Designing a minibinder against a bacterial HAD-superfamily hydrolase

A surface that mixes nonpolar side chains with charged ones poses a double problem: a binder must cover the greasy groups while finding partners for the polar groups it takes out of water. The target here, a bacterial HAD-superfamily hydrolase of subfamily IA, variant 3, presented such a surface. Every structure and outcome below was computed, and nothing was measured.

Target sequence: MARAVVLDVDGTLMDTNYLHVEAWARAFDQVGYRVPRARVHRQIGKGSDKLVPEFIPAGDKAAAEEADRLHGELFMQMQRYALPLPGARELVDALSRRGYSVWFVTSAKPEELEEYLRLLETEGRLSGIVNSADVENSKPAPDIFELALERAGVSPEETVAVGDAVWDVQAARAAGVRTVAVLTGGAFSARELEEAGAEEVYEDCAALLEAGFPE

Starting binder: RDLSKIEFEYLLDRMKKEVIKQGGKGPPAIERYKKLKRRYRAYLKENGDDDDDDDDDDDDDDRR

Predicted starting complex, target first:
Amino acid sequence: MARAVVLDVDGTLMDTNYLHVEAWARAFDQVGYRVPRARVHRQIGKGSDKLVPEFIPAGDKAAAEEADRLHGELFMQMQRYALPLPGARELVDALSRRGYSVWFVTSAKPEELEEYLRLLETEGRLSGIVNSADVENSKPAPDIFELALERAGVSPEETVAVGDAVWDVQAARAAGVRTVAVLTGGAFSARELEEAGAEEVYEDCAALLEAGFPE
Amino acid sequence: RDLSKIEFEYLLDRMKKEVIKQGGKGPPAIERYKKLKRRYRAYLKENGDDDDDDDDDDDDDDRR
């Protein structure tokens, strides 16, 4: 029944959530907002428009803007440690070979994404990419999934999404897209992902692929 | 060399928008955009994928 598969990148395909957590925590600290990494971790999957306000008051626009800038700089120093998560490369390849329209939805900046595409070996396997910068509201709002559906030319019922955070599940569900989740993002339990609406939860992309996803 | 045409075009579009948003005052963003643009031009030359003047598919049978 599915004709398109929409994949989140950070925490789903790429082992980058913990690098983002550290980069954000350091960025917030440098602008005067000391926050626990455990709290930051549960916000990964949102764009900065939704993440930063959880920690910096709206009235402190200077700190918010500087934290966002510092996060980008700090993360760039850390991205050399990024690795594909188990089964990620194989899942993208298998879905492409089976004829699915494979789409990435991501908040990654272009320079970050280029490295991920190389590490995931995506050449010739993707039908498209949509970025949170192209929509008004990032996850958990449905905007990025709605854009992906429009650009892929598919209906929500022809589409299944994979993500690692409740934000992915909530956003996809709000767009009418059914979701399967993986645990590799590290911030959410299987129960939390199921309660948010994930149909199934797998340890990683390798387990997902072994189960015969998306069929 | 390991990017598809779709991926090149997506990344170039995003980088161009970032350069424009900064009013041309972000040297690292400009440099990244120019570097990727040079790679894309090399990709098109090597693959022959960009036939902008090909209104009638002048030679669609093989690659030279």
């Amino acid at each position: 029944m599915a004709r398109a598969v929409v994949l989140d990148v950070d925490g789903t395909l790429m082992d980058t959530n913990y690098l983002h957590v550290e980069a954000w925590a350091r960025a917030f600290d440098q602008v005067g907002y000391r926050v626990p990494r455990a709290r930051v971790h549960r916000q990964i999957g949102k764009g900065s428009d939704k993440l930063v306000p959880e920690f910096i008051p709206a009235g402190d626009k200077a700190a918010a803007e500087e934290a966002d800038r510092l996060h980008g700089e700090l993360f760039m120093q850390m991205q050399r440690y990024a690795l594909p998560l188990p089964g990620a490369r194989e899942l993208v390849d298998a879905l492409s070979r089976r004829g699915y329209s494979v789409w990435f939805v991501t908040s990654a900046k272009p320079e970050e994404l280029e490295e991920y595409l190389r590490l995931l070996e995506t050449e010739g396997r993707l039908s498209g990419i949509v970025n949170s910068a192209d929509v008004e509201n990032s996850k958990p709002a449905p905007d990025i999934f709605e854009l992906a559906l429009e650009r892929a030319g598919v209906s929500p019922e022809e589409t299944v999404a994979v993500g690692d955070a409740v934000w992915d599940v909530q956003a996809a569900r709000a767009a009418g897209v059914r979701t399967v989740a993986v645990l590799t993002g590290g911030a959410f339990s299987a129960r939390e992902l199921e309660e948010a609406g994930a149909e199934e939860v797998y340890e990683d992309c390798a387990a997902l692929l072994e189960a015969g996803f998306p069929e | 060399r390991d990017l598809s045409k779709i991926e090149f075009e997506y990344l170039l579009d995003r980088m161009k928008k970032e350069v424009i948003k900064q009013g041309g005052k972000g040297p690292p963003a400009i440099e990244r955009y120019k570097k990727l643009k040079r790679r894309y031009r090399a990709y098109l030359k090597e693959n022959g994928d960009d036939d902008d003047d090909d209104d009638d598919d002048d030679d669609d049978d093989d690659r030279r």

The binder had 64 residues, so all higher numbers belong to the target. Its first helix lay against target P110, L113 and L117, while its second faced the acidic E111 and E114. Each trial modified the best design so far, called the reference.

Trial 1. I6V+L11I+R14L lowered predicted affinity. Binder I6 had touched S127, L11 had rested on P110, L113 and E114, and R14 had formed a salt bridge with D134. Leucine cannot supply that charge, but the variant had no reliable pose, leaving the cause open.

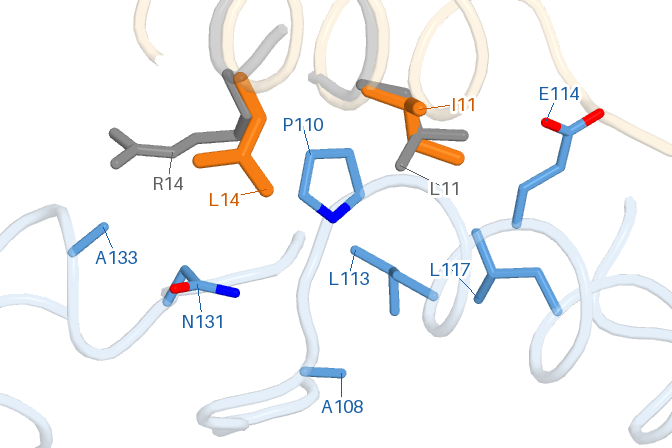
L11I and R14L near target P110, L113 and E114, with old side chains gray, new ones orange and target residues blue. Throughout, dashed lines are the polar contacts of just the one model drawn; the description keeps to bonds found in a majority of the models.

Trial 2. With E7H+Y10L+R32Y, the modelled interaction became much weaker. In the reference, E7 hydrogen-bonded to T122, Y10 covered L113 and I129 while bonding to N131, and R32 paired with E111. All were altered together, and the binder could no longer be placed with confidence.

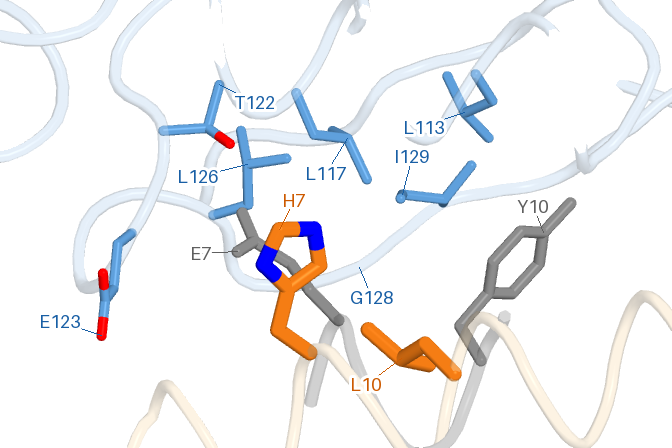
E7H and Y10L beside target L113, L117, T122 and I129.

Trial 3. D2T+E7I+R14S was expected to hurt greatly. D2 had only grazed E123, so removing the E7 hydrogen bond or the R14 salt bridge seemed the likelier cause, though no dependable pose emerged to check this.

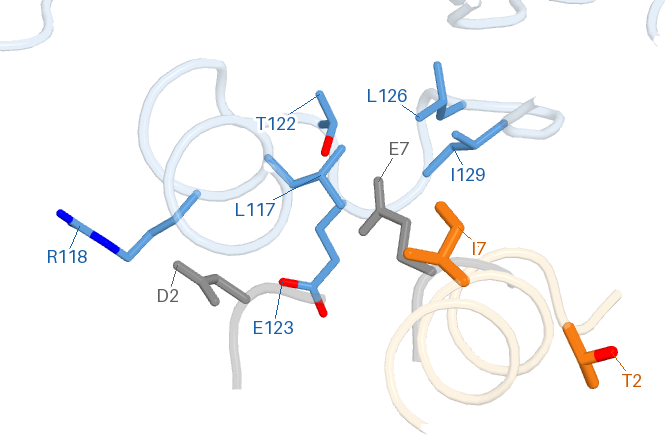
E7I and D2T with target L117, T122 and E123.

Trial 4. R32M+L36G+R39N gave lower predicted affinity. It removed the arginines that paired with target E111 and E114, and replaced a marginal leucine contact with glycine, which tends to destabilize helices. Either effect could have mattered; the new pose was uncertain.

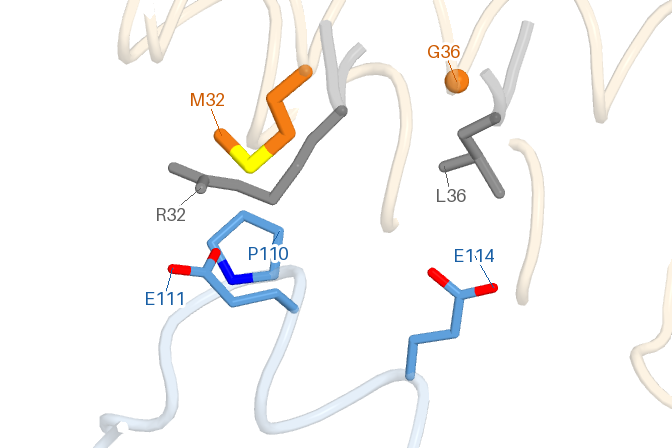
R32M and L36G facing target P110, E111 and E114.

Trial 5. E7Q alone weakened the modelled interaction. Glutamate had lain against L117 and hydrogen-bonded to T122. Glutamine is similar in size but neutral, suggesting that the carboxylate itself mattered, although the variant's contacts could not be trusted.

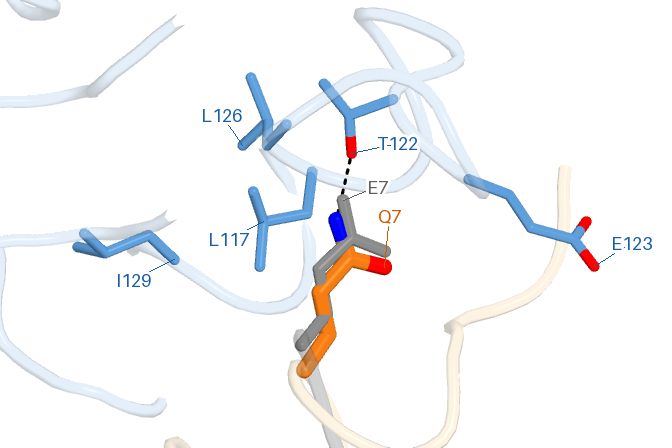
E7Q near target L117 and T122.

Trial 6. R32Y raised predicted affinity and was carried forward. The salt bridge with E111 disappeared, but tyrosine lay against both E111 and E114 and hydrogen-bonded to the latter; binder Y10 also gained packing against N131. A ring tipped with a hydroxyl apparently suited these glutamates better than a flexible positive charge. This also pointed to E7H or Y10L as the trouble in trial 2.

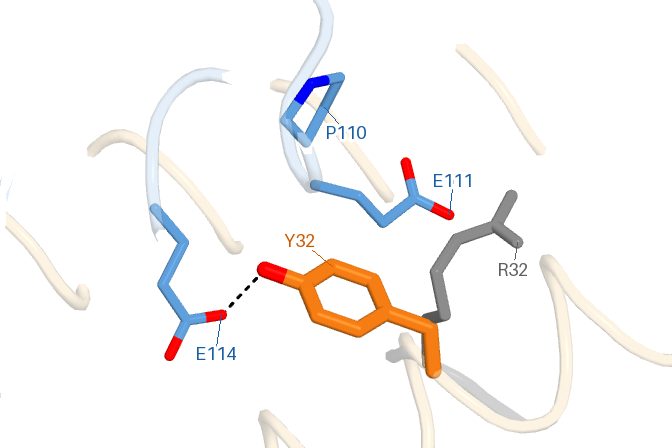
R32Y beside target P110, E111 and E114.

Trial 7. After I6M+R14S+M15Y, predicted affinity was much lower. Binder position 6 shifted from S127 to L126 and G128, and Y15 touched P110 as methionine had. Serine at 14 lost the D134 salt bridge and scarcely reached P110, a plausible cause that was not tested alone.

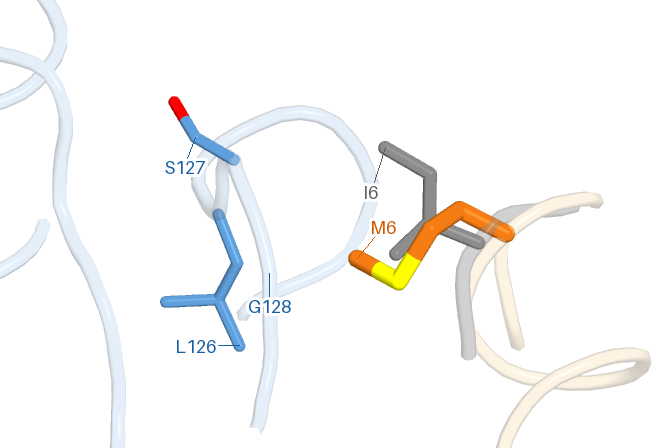
I6M with target L126, S127 and G128.

Trial 8. R14S+M15Y+D58E was expected to hurt. Y15 gained hydrogen bonds to E114 and the E111 backbone, but Y32 lost its own bond to E114, and S14 again lacked the D134 salt bridge. Position 58 made no stable contact either way, so suspicion fell on the pair shared with trial 7.

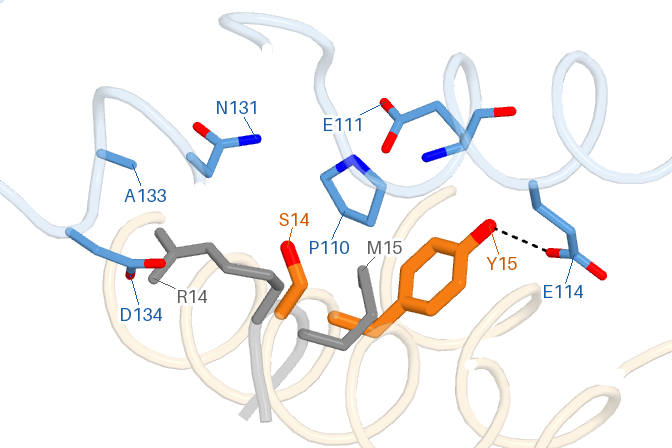
M15Y and R14S near target P110, E111, E114 and D134.

Trial 9. R1S+I6M+R39E strengthened the modelled interaction, and all three entered the reference. S1 gave up a glancing contact with E123, while M6 reached L126 and G128. Reversing the charge at 39 exchanged a salt bridge with E114 for one with R118, against which binder L3 now also rested. These gains may have outweighed repulsion between E39 and E114 and a lost salt bridge from binder K17 to D134, but no single substitution could be credited.

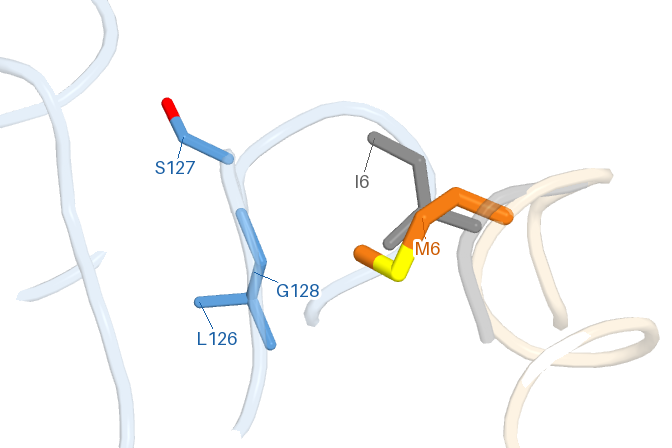
I6M beside target L126, S127 and G128.

Trial 10. S1E+L11V+Y32H lowered predicted affinity sharply. E1 contacted R118 but brought its negative charge near E121 and E123. The shorter V11 lost L113, and H32 kept the hydrogen bond to E114 while losing packing against it and P110. Both repulsion and poorer coverage may have contributed.

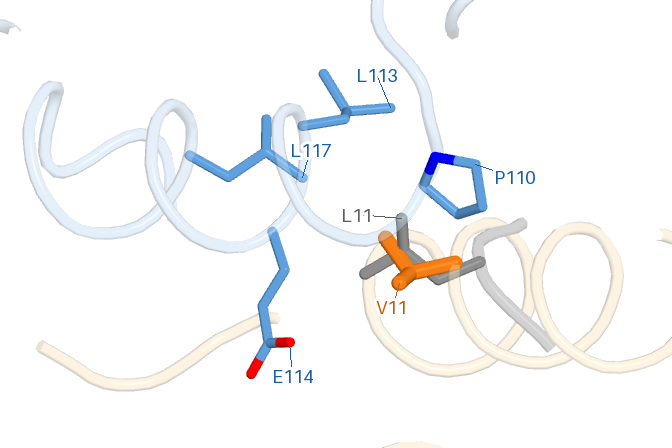
L11V with target P110, L113, E114 and L117.

Trial 11. E18W made the modelled interaction weaker. Glutamate and tryptophan both touched target P110, so the large ring found no new partner. The contacts did not explain the decline.

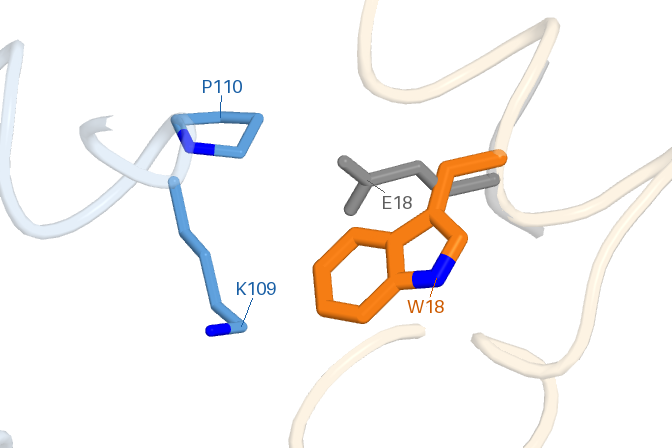
E18W near target K109 and P110.

Trial 12. For D2N+L11E+Y32F, predicted affinity was far lower. No convincing pose was found. D2 had been peripheral, but E11 would put a charge beside nonpolar L113 and acidic E114, and F32 lacked the hydroxyl that had bonded to E114. Either could have been costly.

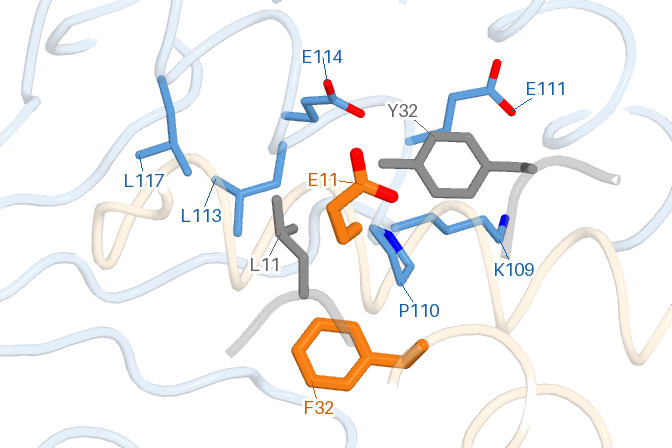
Y32F and L11E, laid onto the earlier design's pose, near target P110, L113 and E114.

Trial 13. S1R+M6I+Y32Q was expected to hurt. R1 gained a salt bridge with E121 but approached the like-charged R89, and I6 only brushed the loop that methionine had covered. Q32, like histidine earlier, bonded to E114 without packing against it or P110, hinting that the hydrogen bond was only part of tyrosine's value.

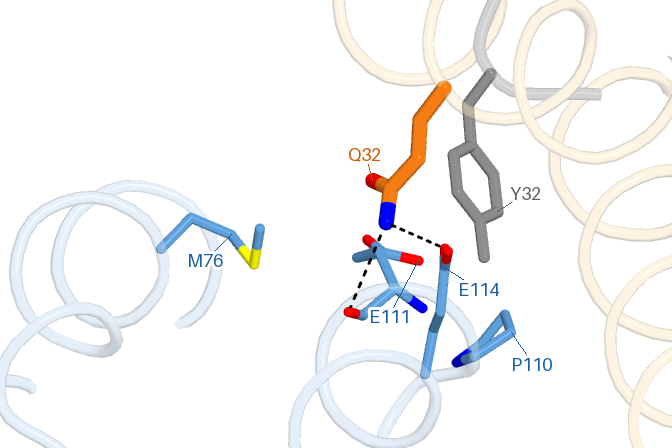
Y32Q beside target P110, E111 and E114.

Trial 14. M15A gave higher predicted affinity and joined the reference. Alanine still touched P110, while binder L11 gained contact with L117 and Y32 added a hydrogen bond to the P110 backbone. A small, helix-favoring side chain probably let its neighbors settle more snugly against the target.

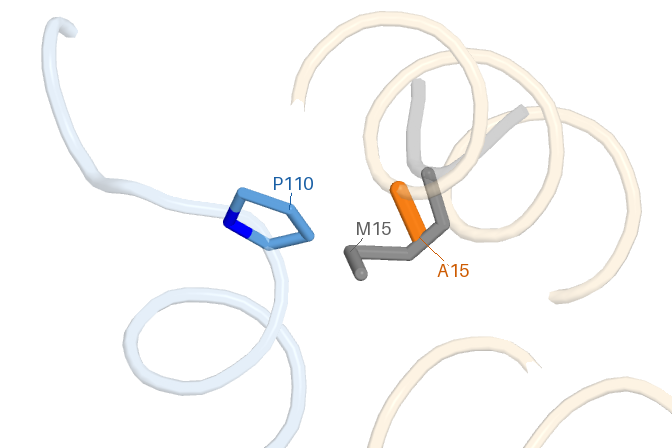
M15A next to target P110.

Trial 15. A15Y+Y32R+D50K weakened the modelled interaction. Y15 hydrogen-bonded to E114, but R32 retained only packing against E111, and binder K35 lost its salt bridge with E114. Position 50 had no lasting target contact. A tyrosine at 15 apparently could not stand in for one at 32.

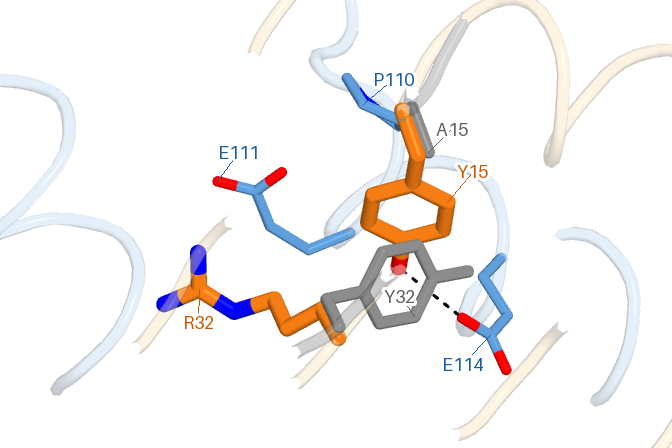
Y32R and A15Y with target P110, E111 and E114.

Trial 16. With E7D, predicted affinity was lower. Aspartate kept the charge and the L117 contact but lost the hydrogen bond to T122, probably because it is one methylene shorter. Together with E7Q, this suggested that both charge and reach mattered.

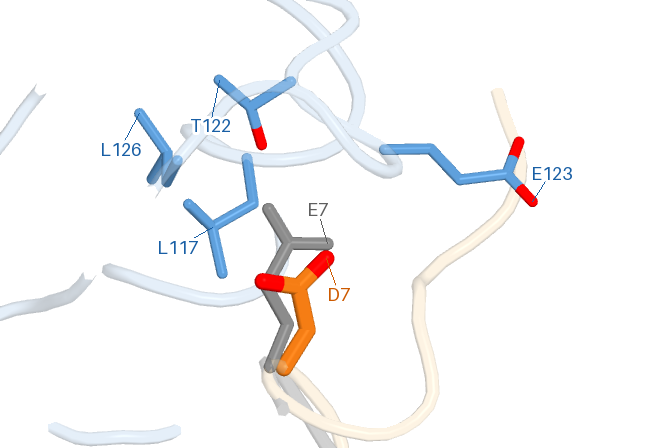
E7D near target L117 and T122.

The best design came from trial 14 and carried R1S+I6M+M15A+R32Y+R39E. Its predicted affinity was far higher than the starting binder's, and its interface was modelled with confidence.

Final binder: SDLSKMEFEYLLDRAKKEVIKQGGKGPPAIEYYKKLKREYRAYLKENGDDDDDDDDDDDDDDRR

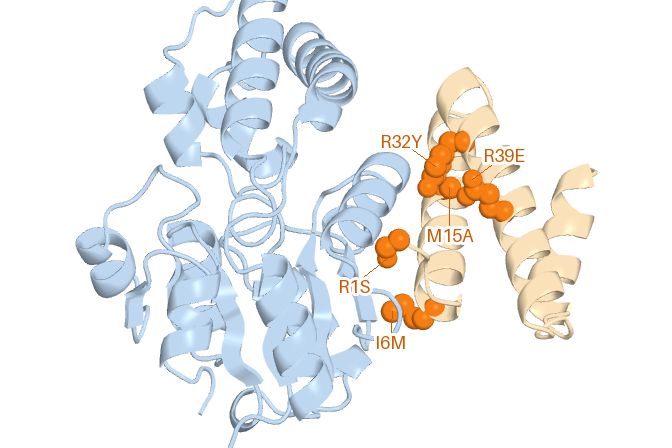
The final complex, with the target pale blue, the binder pale orange and side chains that differ from the start as orange spheres.

Against this target, the predictions most clearly favored three binder residues, each supported by single substitutions: glutamate at 7 to reach T122, a small alanine at 15 against P110, and tyrosine at 32 to cover P110, E111 and E114 while making hydrogen bonds. With less direct evidence, they favored keeping aromatic Y10 over L113 and I129, nonpolar L11 along the target helix, and positive R14 beside D134. Methionine at 6 near L126 and glutamate at 39 facing R118 were supported only as part of a group.

The predictions argued against shortening or neutralizing E7 and against tryptophan at 18. Combinations that removed R14, replaced L11 or put tyrosine at 15 were also expected to hurt, even when they added hydrogen bonds.